The target is the MIP18 family-like domain-containing protein.

Target sequence: MSVLDWFNKDPTKESESLSQESTVEAVQDELEELVVAALKTVYDPEIPVNIYDLGLIYGLEIDYSIGHVNVAMTLTAPGCPVAQTFPGEVEKRIMEAPGVNSAKVELVWEPPWTRDRMSESAMLTLGML

Starting minibinder: SDEEFDRYMRALNELYEEYYEELLEAGASEAELEEASRIRGRVILRMLTQYDRYAERGRAEEFYEEEREILRRELEELLERVRRR

The two are predicted to dock like this:
Amino acid sequence: MSVLDWFNKDPTKESESLSQESTVEAVQDELEELVVAALKTVYDPEIPVNIYDLGLIYGLEIDYSIGHVNVAMTLTAPGCPVAQTFPGEVEKRIMEAPGVNSAKVELVWEPPWTRDRMSESAMLTLGML
Amino acid sequence: SDEEFDRYMRALNELYEEYYEELLEAGASEAELEEASRIRGRVILRMLTQYDRYAERGRAEEFYEEEREILRRELEELLERVRRR
Repeated sequence: MSVLDWFNKDPTKESESLSQESTVEAVQDELEELVVAALKTVYDPEIPVNIYDLGLIYGLEIDYSIGHVNVAMTLTAPGCPVAQTFPGEVEKRIMEAPGVNSAKVELVWEPPWTRDRMSESAMLTLGML
Repeated sequence: SDEEFDRYMRALNELYEEYYEELLEAGASEAELEEASRIRGRVILRMLTQYDRYAERGRAEEFYEEEREILRRELEELLERVRRR
């Protein structure tokens, strides 16, 4: 049996490749869930609802190759004094999620936030339903 | 309606932004800007939690006008304190 025959008969290479892809997808799904959970721990300073359920998160992108998280978010008013410090607070909370190496939170003001962006859970919490 | 609520909220935010700019120009401290945020927060929370009840009774505009006046008055008083020091 030649060395080439041995490599051609090695099913573990195909199994390892497929297992590695499935493992990567499972880790990526878990990381995204952990990032969302971290966002749900951060509350709006004026409205007693977490920023994810309040509908303040406009974009969430994860670069899984380096563990970098990009967030685009808004606030309920553009002139809020927390605008200077709040992105940093959110970044710190995201970085507490396992597997996150860095995070960048950018404030965006278009489209303006409206209450219809709130989740059903947020609306129930505020007694709106 | 949701359109009516959104119009009222935009008007409240615009009023707040005008006062926020004046507070900055007047040299408001971080603590004074946080006070402005708390003033807005109470108004916005009442709008979110109570508007629909008043709207069902045909009193949405009255409720909004009361909340707008609370916002205006409390921010004006804060601005006057900042300007006096």

None of these binders has been made or tested; every structure and binding effect is a computed prediction.

## Mutant 1: D6Y

Binder Asp6, in helix 1, grazes target Thr114. What is the expected effect of D6Y on binding? It is expected to diminish binding sharply, so the starting design remains the incumbent, the best so far. The mutant cannot be placed reliably on the target; perhaps the ring lacks room.

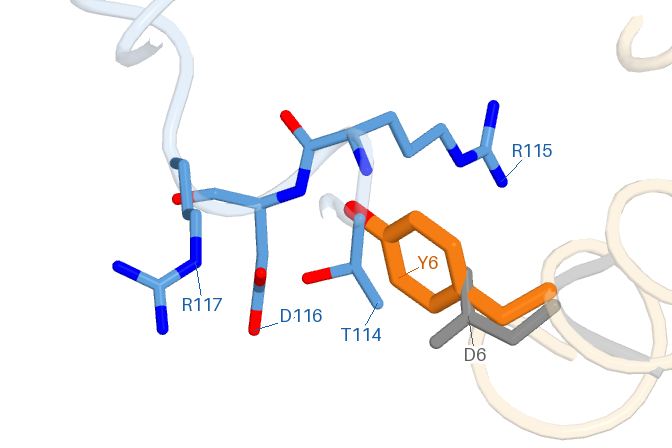
D6Y laid onto the earlier pose, with the old side chain gray, the new one orange, and target Thr114, Arg115, Asp116 and Arg117 blue. Each close-up shows one of several predicted models, with close polar atoms joined by dashes; the discussion ignores those that don't recur across predictions.

## Mutant 2: F5M

Binder Phe5, in helix 1, rests against target Arg115. Is it true that F5M binds less tightly than the incumbent? No, predicted binding is roughly equal, and Phe5 stays. Methionine only brushes Arg115, but a new backbone hydrogen bond between binder Leu48 and that arginine may compensate.

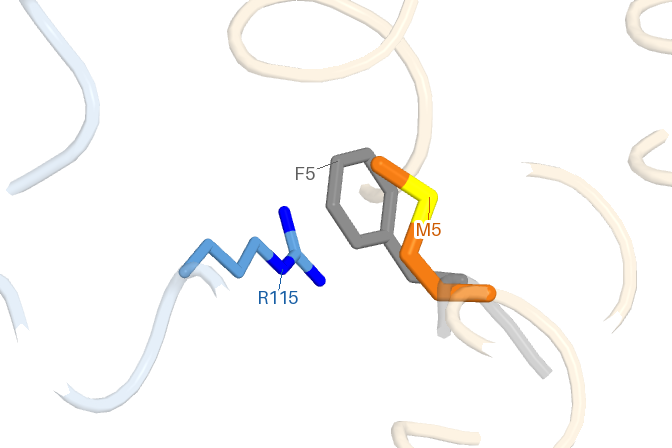
F5M beside target Arg115.

## Mutant 3: M9I

Binder Met9, in helix 1, has no lasting contact with the target. Is M9I a change to keep, to cut, or to shrug at? Predicted binding is flat, so Met9 stays. Isoleucine makes no steady contact either, which probably explains the indifference.

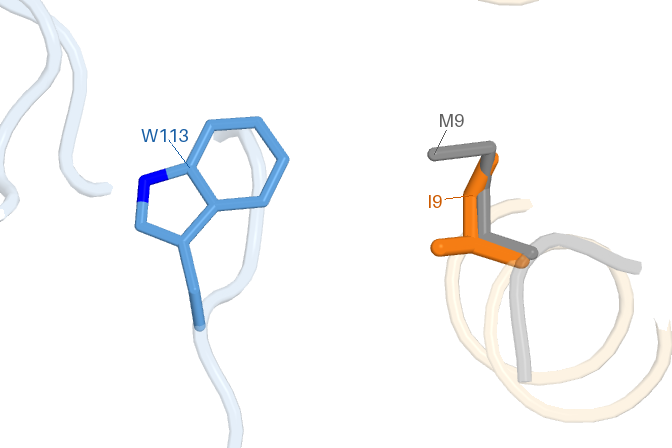
M9I with target Trp113.

## Mutant 4: Y16F

Binder Tyr16, in helix 1, lightly touches target Pro81. How would you characterise Y16F, which removes its hydroxyl? It is neutral, with modelled binding about the same, and Tyr16 stays. Phenylalanine skims target Gly79, and the hydroxyl seems to add little in this design.

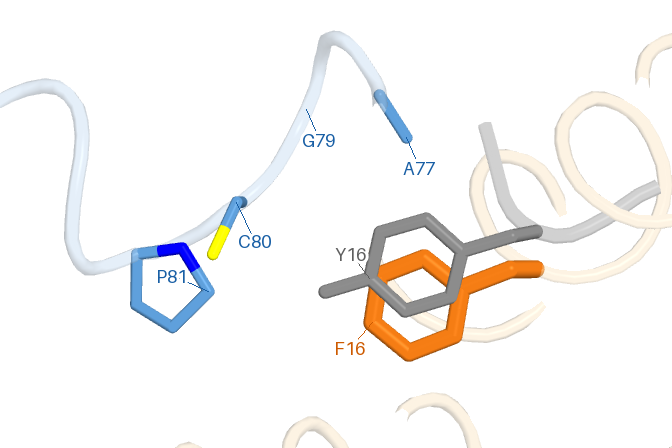
Y16F near target Gly79 and Pro81.

## Mutant 5: D2N

Binder Asp2, early in helix 1, forms a salt bridge with target Arg115. Is D2N tighter or looser than the incumbent? Neither: predicted affinity roughly matches, and Asp2 stays. Asparagine hydrogen-bonds to target Arg115 and Asp116, plausibly making up for the lost charge pair.

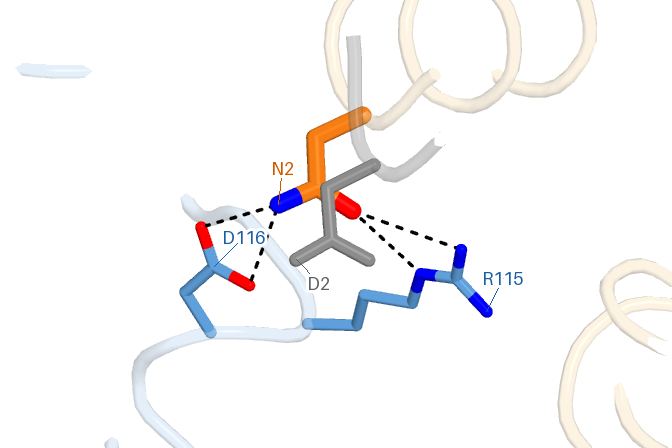
D2N beside target Arg115 and Asp116.

## Mutant 6: G41H

Binder Gly41, in helix 2, just reaches target Glu46. Would you keep G41H or drop it? Drop it, as predicted binding suffers badly. No dependable bound arrangement emerges. Glycine may let the helix approach the target more closely than a histidine ring allows.

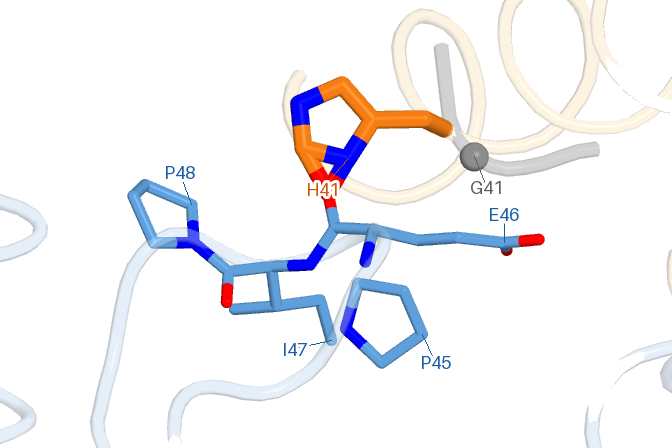
G41H with target Pro45, Glu46, Ile47 and Pro48.

## Mutant 7: S37W

Binder Ser37, in helix 2, hydrogen-bonds to target Glu46. What should you expect S37W to do? It is expected to enhance binding, and this mutant becomes the incumbent. Tryptophan lies against target Glu46, Cys80 and Pro81. Its broad ring probably buries enough surface to outweigh losing both the hydrogen bond and the packing of binder Ile44 against target Ile47.

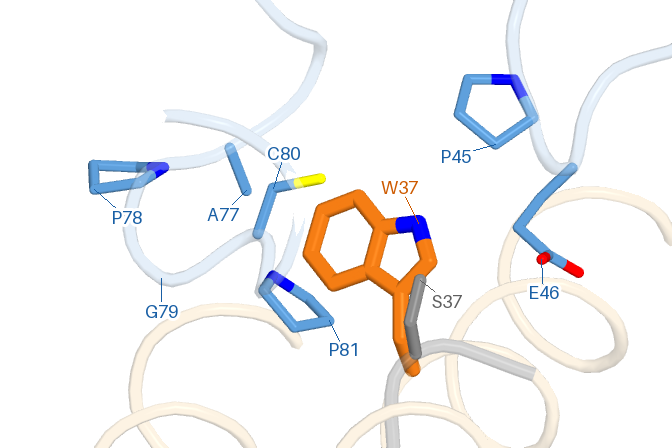
S37W with target Glu46, Cys80 and Pro81.

## Mutant 8: L45K

Binder Leu45, in helix 2, sits against target Pro48. True or false: does L45K bind less tightly than the incumbent? True, it is predicted to bind far less tightly, and Leu45 stays. Lysine only grazes target Glu46 and Pro48, although binder Tyr20 gains contact with target Gly79, and binder Trp37 with target Ala77. A charged side chain is probably poor cover for the nonpolar proline.

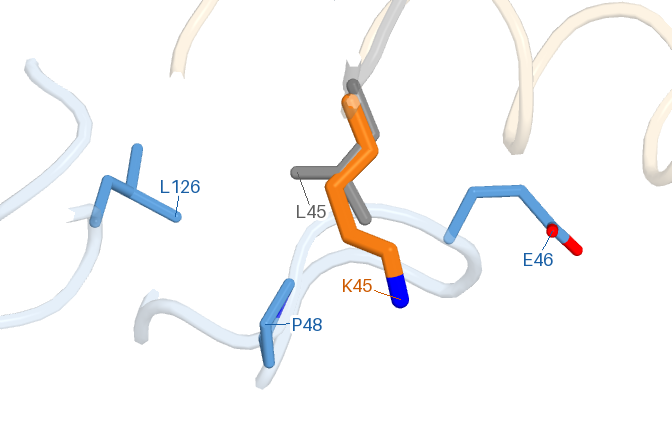
L45K near target Glu46, Pro48 and Leu126.

## Mutant 9: N13G

Binder Asn13, in helix 1, leans on target Ala77. What is your call on N13G: keep, cut, or indifferent? Cut, because computed binding worsens. Glycine holds no steady contact with the target, and its flexibility may also weaken the helix.

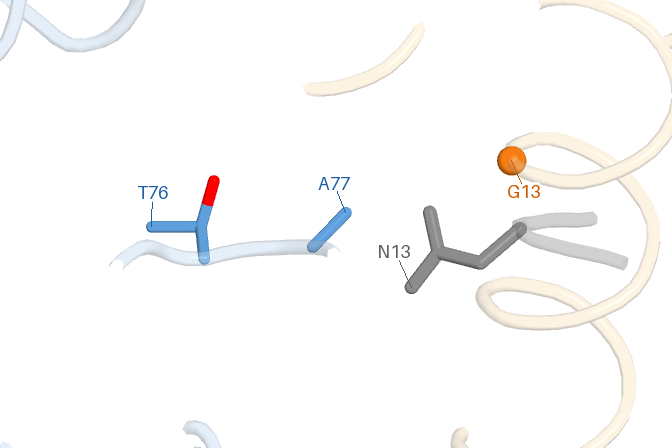
N13G with target Thr76 and Ala77.

## Mutant 10: N13Y

N13Y puts a large ring where binder Asn13 meets target Ala77. How would you describe its effect? It is strongly unfavourable for predicted binding, so Asn13 stays. The mutant has no trustworthy placement from which to read contacts, though crowding is a reasonable guess.

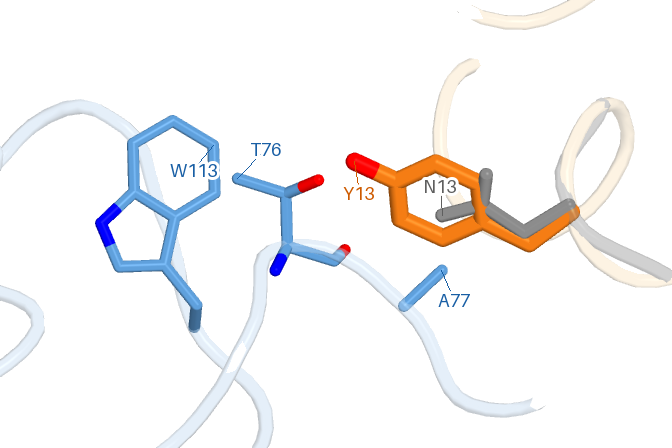
N13Y laid onto the earlier pose, with target Thr76, Ala77 and Trp113.

## Mutant 11: T49I

Binder Thr49, in helix 2, contacts target Leu126. Does T49I make a tighter or a looser binder than the incumbent? Neither, as modelled affinity is about level, and Thr49 stays. Isoleucine keeps the Leu126 contact, while binder Trp37 adds one with target Ala77. Either branched side chain apparently serves, with or without a hydroxyl.

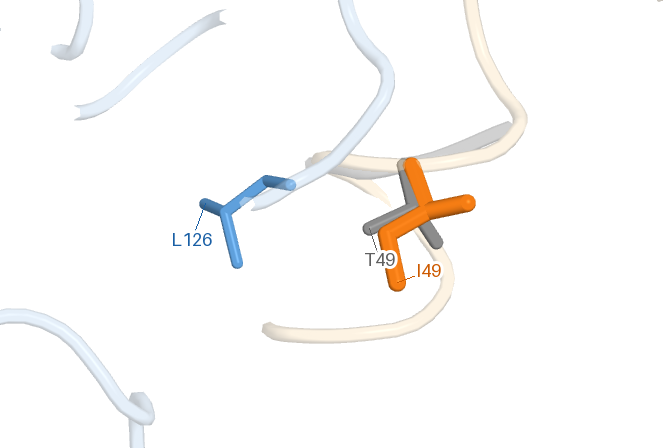
T49I beside target Leu126.

## Mutant 12: E30F

Binder Glu30, in helix 2, makes no persistent contact with the target. Should E30F be kept or dropped? Keep it: predicted binding improves, and it joins S37W in the incumbent. Phenylalanine settles against target Pro81, as does binder Leu33. Binder Tyr20 also gains contact with target Gly79, and binder Trp37 with target Ala77. Aromatic faces pair well with proline rings, so the change likely extends the nonpolar cover over this target loop.

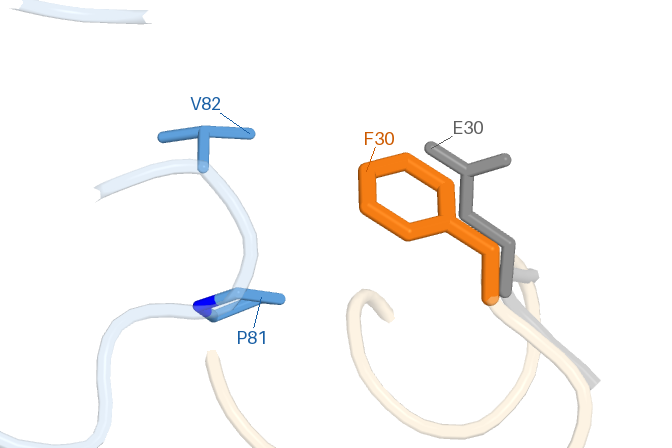
E30F with target Pro81 and Val82.

## Mutant 13: N13I

Binder Asn13 still rests on target Ala77. Is it true or false that N13I binds less tightly than the incumbent? True, by a wide predicted margin, and Asn13 stays. Isoleucine preserves that contact, but binder Glu17 loses target Pro78, and binder Trp37 loses target Ala77 and Gly79. Taken with glycine and tyrosine, this suggests that asparagine's particular size and polarity help seat the target loop.

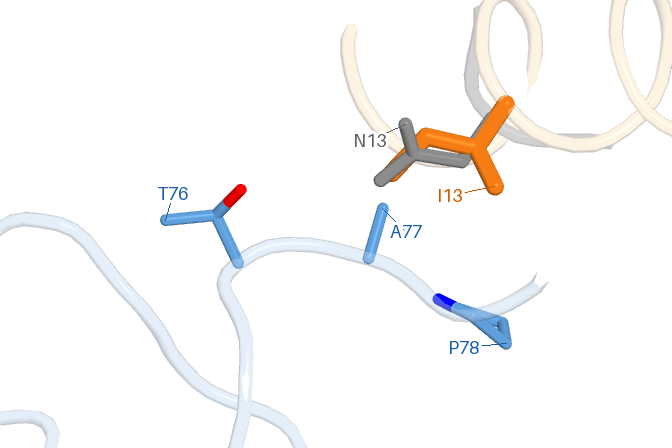
N13I near target Thr76, Ala77 and Pro78.

## Mutant 14: I44L

Binder Ile44, in helix 2, now only brushes target Ile47. How would you judge the effect of I44L? It is favourable: computed binding improves, and the incumbent takes on this change. Leucine nestles against target Ile47 and Thr76. Binder Glu34, Arg40 and Leu45 gain packing against target Pro81, Ala77 and Ile47, respectively. Moving the branch one carbon outward probably lets the whole helix fit more snugly.

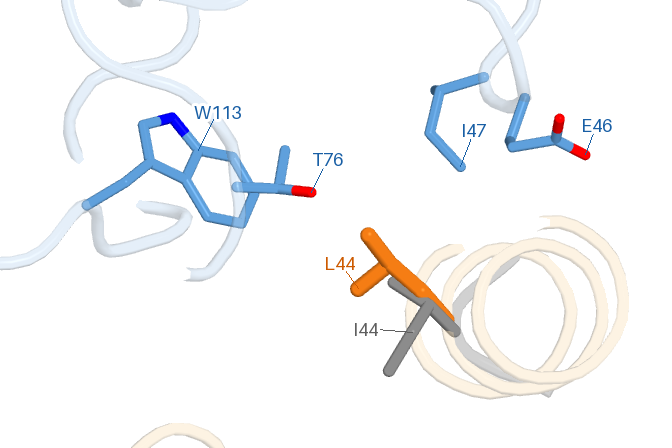
I44L with target Ile47, Thr76 and Trp113.

## Mutant 15: L45Y

Binder Leu45 now covers target Ile47 and Pro48. Would you keep L45Y, cut it, or call it a draw? Call it a draw, since predicted binding is flat, and Leu45 stays. Tyrosine covers the same pair. Its ring presumably supplies the nonpolar surface that leucine offers and lysine could not match.

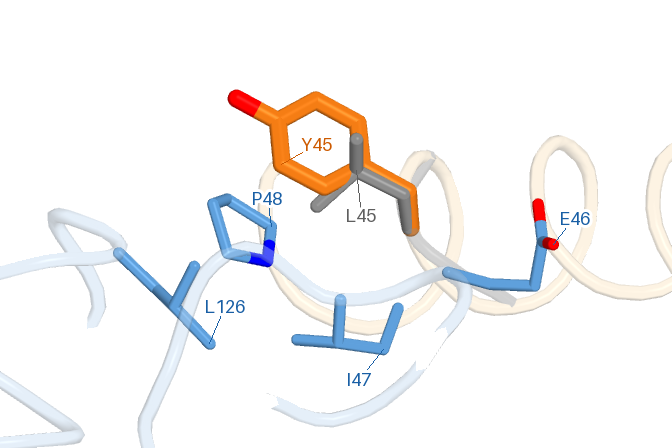
L45Y beside target Ile47 and Pro48.

## Mutant 16: L48V

Binder Leu48, in helix 2, sits among target Ile47, Trp113, Arg115, Leu126 and Met128. Would you hold on to L48V or let it go? Let it go, because predicted binding falls steeply. Valine retains target Trp113, Arg115 and Met128, adding Met118 and a backbone hydrogen bond with Arg115, but loses Ile47 and Leu126. Binder Arg38 also loses its packing against target Glu46. The shorter side chain probably cannot span this pocket.

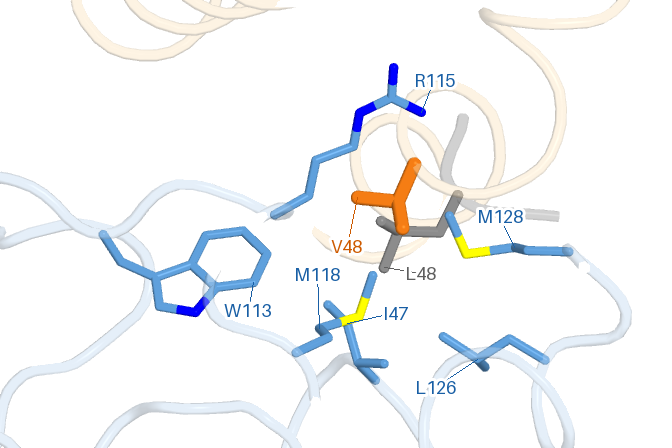
L48V among target Ile47, Trp113, Arg115, Met118, Leu126 and Met128.

## The resulting design

The best design carries E30F+S37W+I44L. It is predicted to bind far better than the starting design, with a confidently modelled interface.

Final sequence: SDEEFDRYMRALNELYEEYYEELLEAGASFAELEEAWRIRGRVLLRMLTQYDRYAERGRAEEFYEEEREILRRELEELLERVRRR

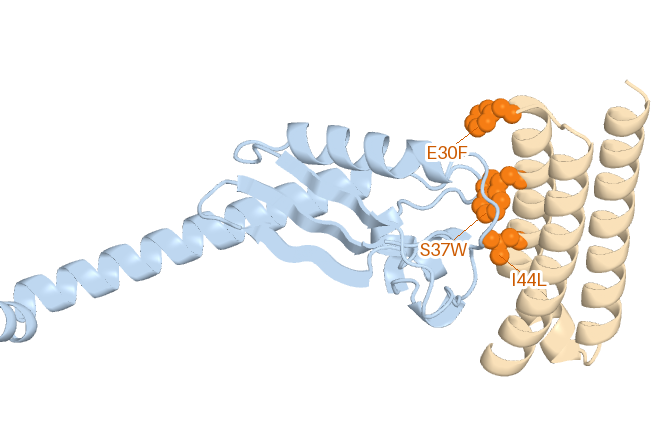
The whole complex, with the target pale blue, the binder pale orange, and the side chains of E30F+S37W+I44L as orange spheres.

What does this target want from a binder? The predictions favour well-fitted nonpolar side chains along helix 2. Aromatic rings at binder positions 30 and 37 cover the target loop around Pro81. Leucine at binder position 44 reaches target Ile47 and Thr76, and leucine at 48 spans the pocket lined by target Ile47, Trp113 and Leu126. Binder position 45 accepts leucine or tyrosine over target Pro48, and 49 accepts threonine or isoleucine.

Polar contacts surround this core. Binder Arg40 hydrogen-bonds to target Thr76, and binder Asp2 and Asp52 form salt bridges with target Arg115. Of these, only position 2 is varied, and asparagine does about as well there.

The predictions also favour keeping binder Asn13 over glycine, tyrosine or isoleucine, and avoiding bulky rings at binder positions 6 and 41, lysine at 45, and the shorter valine at 48.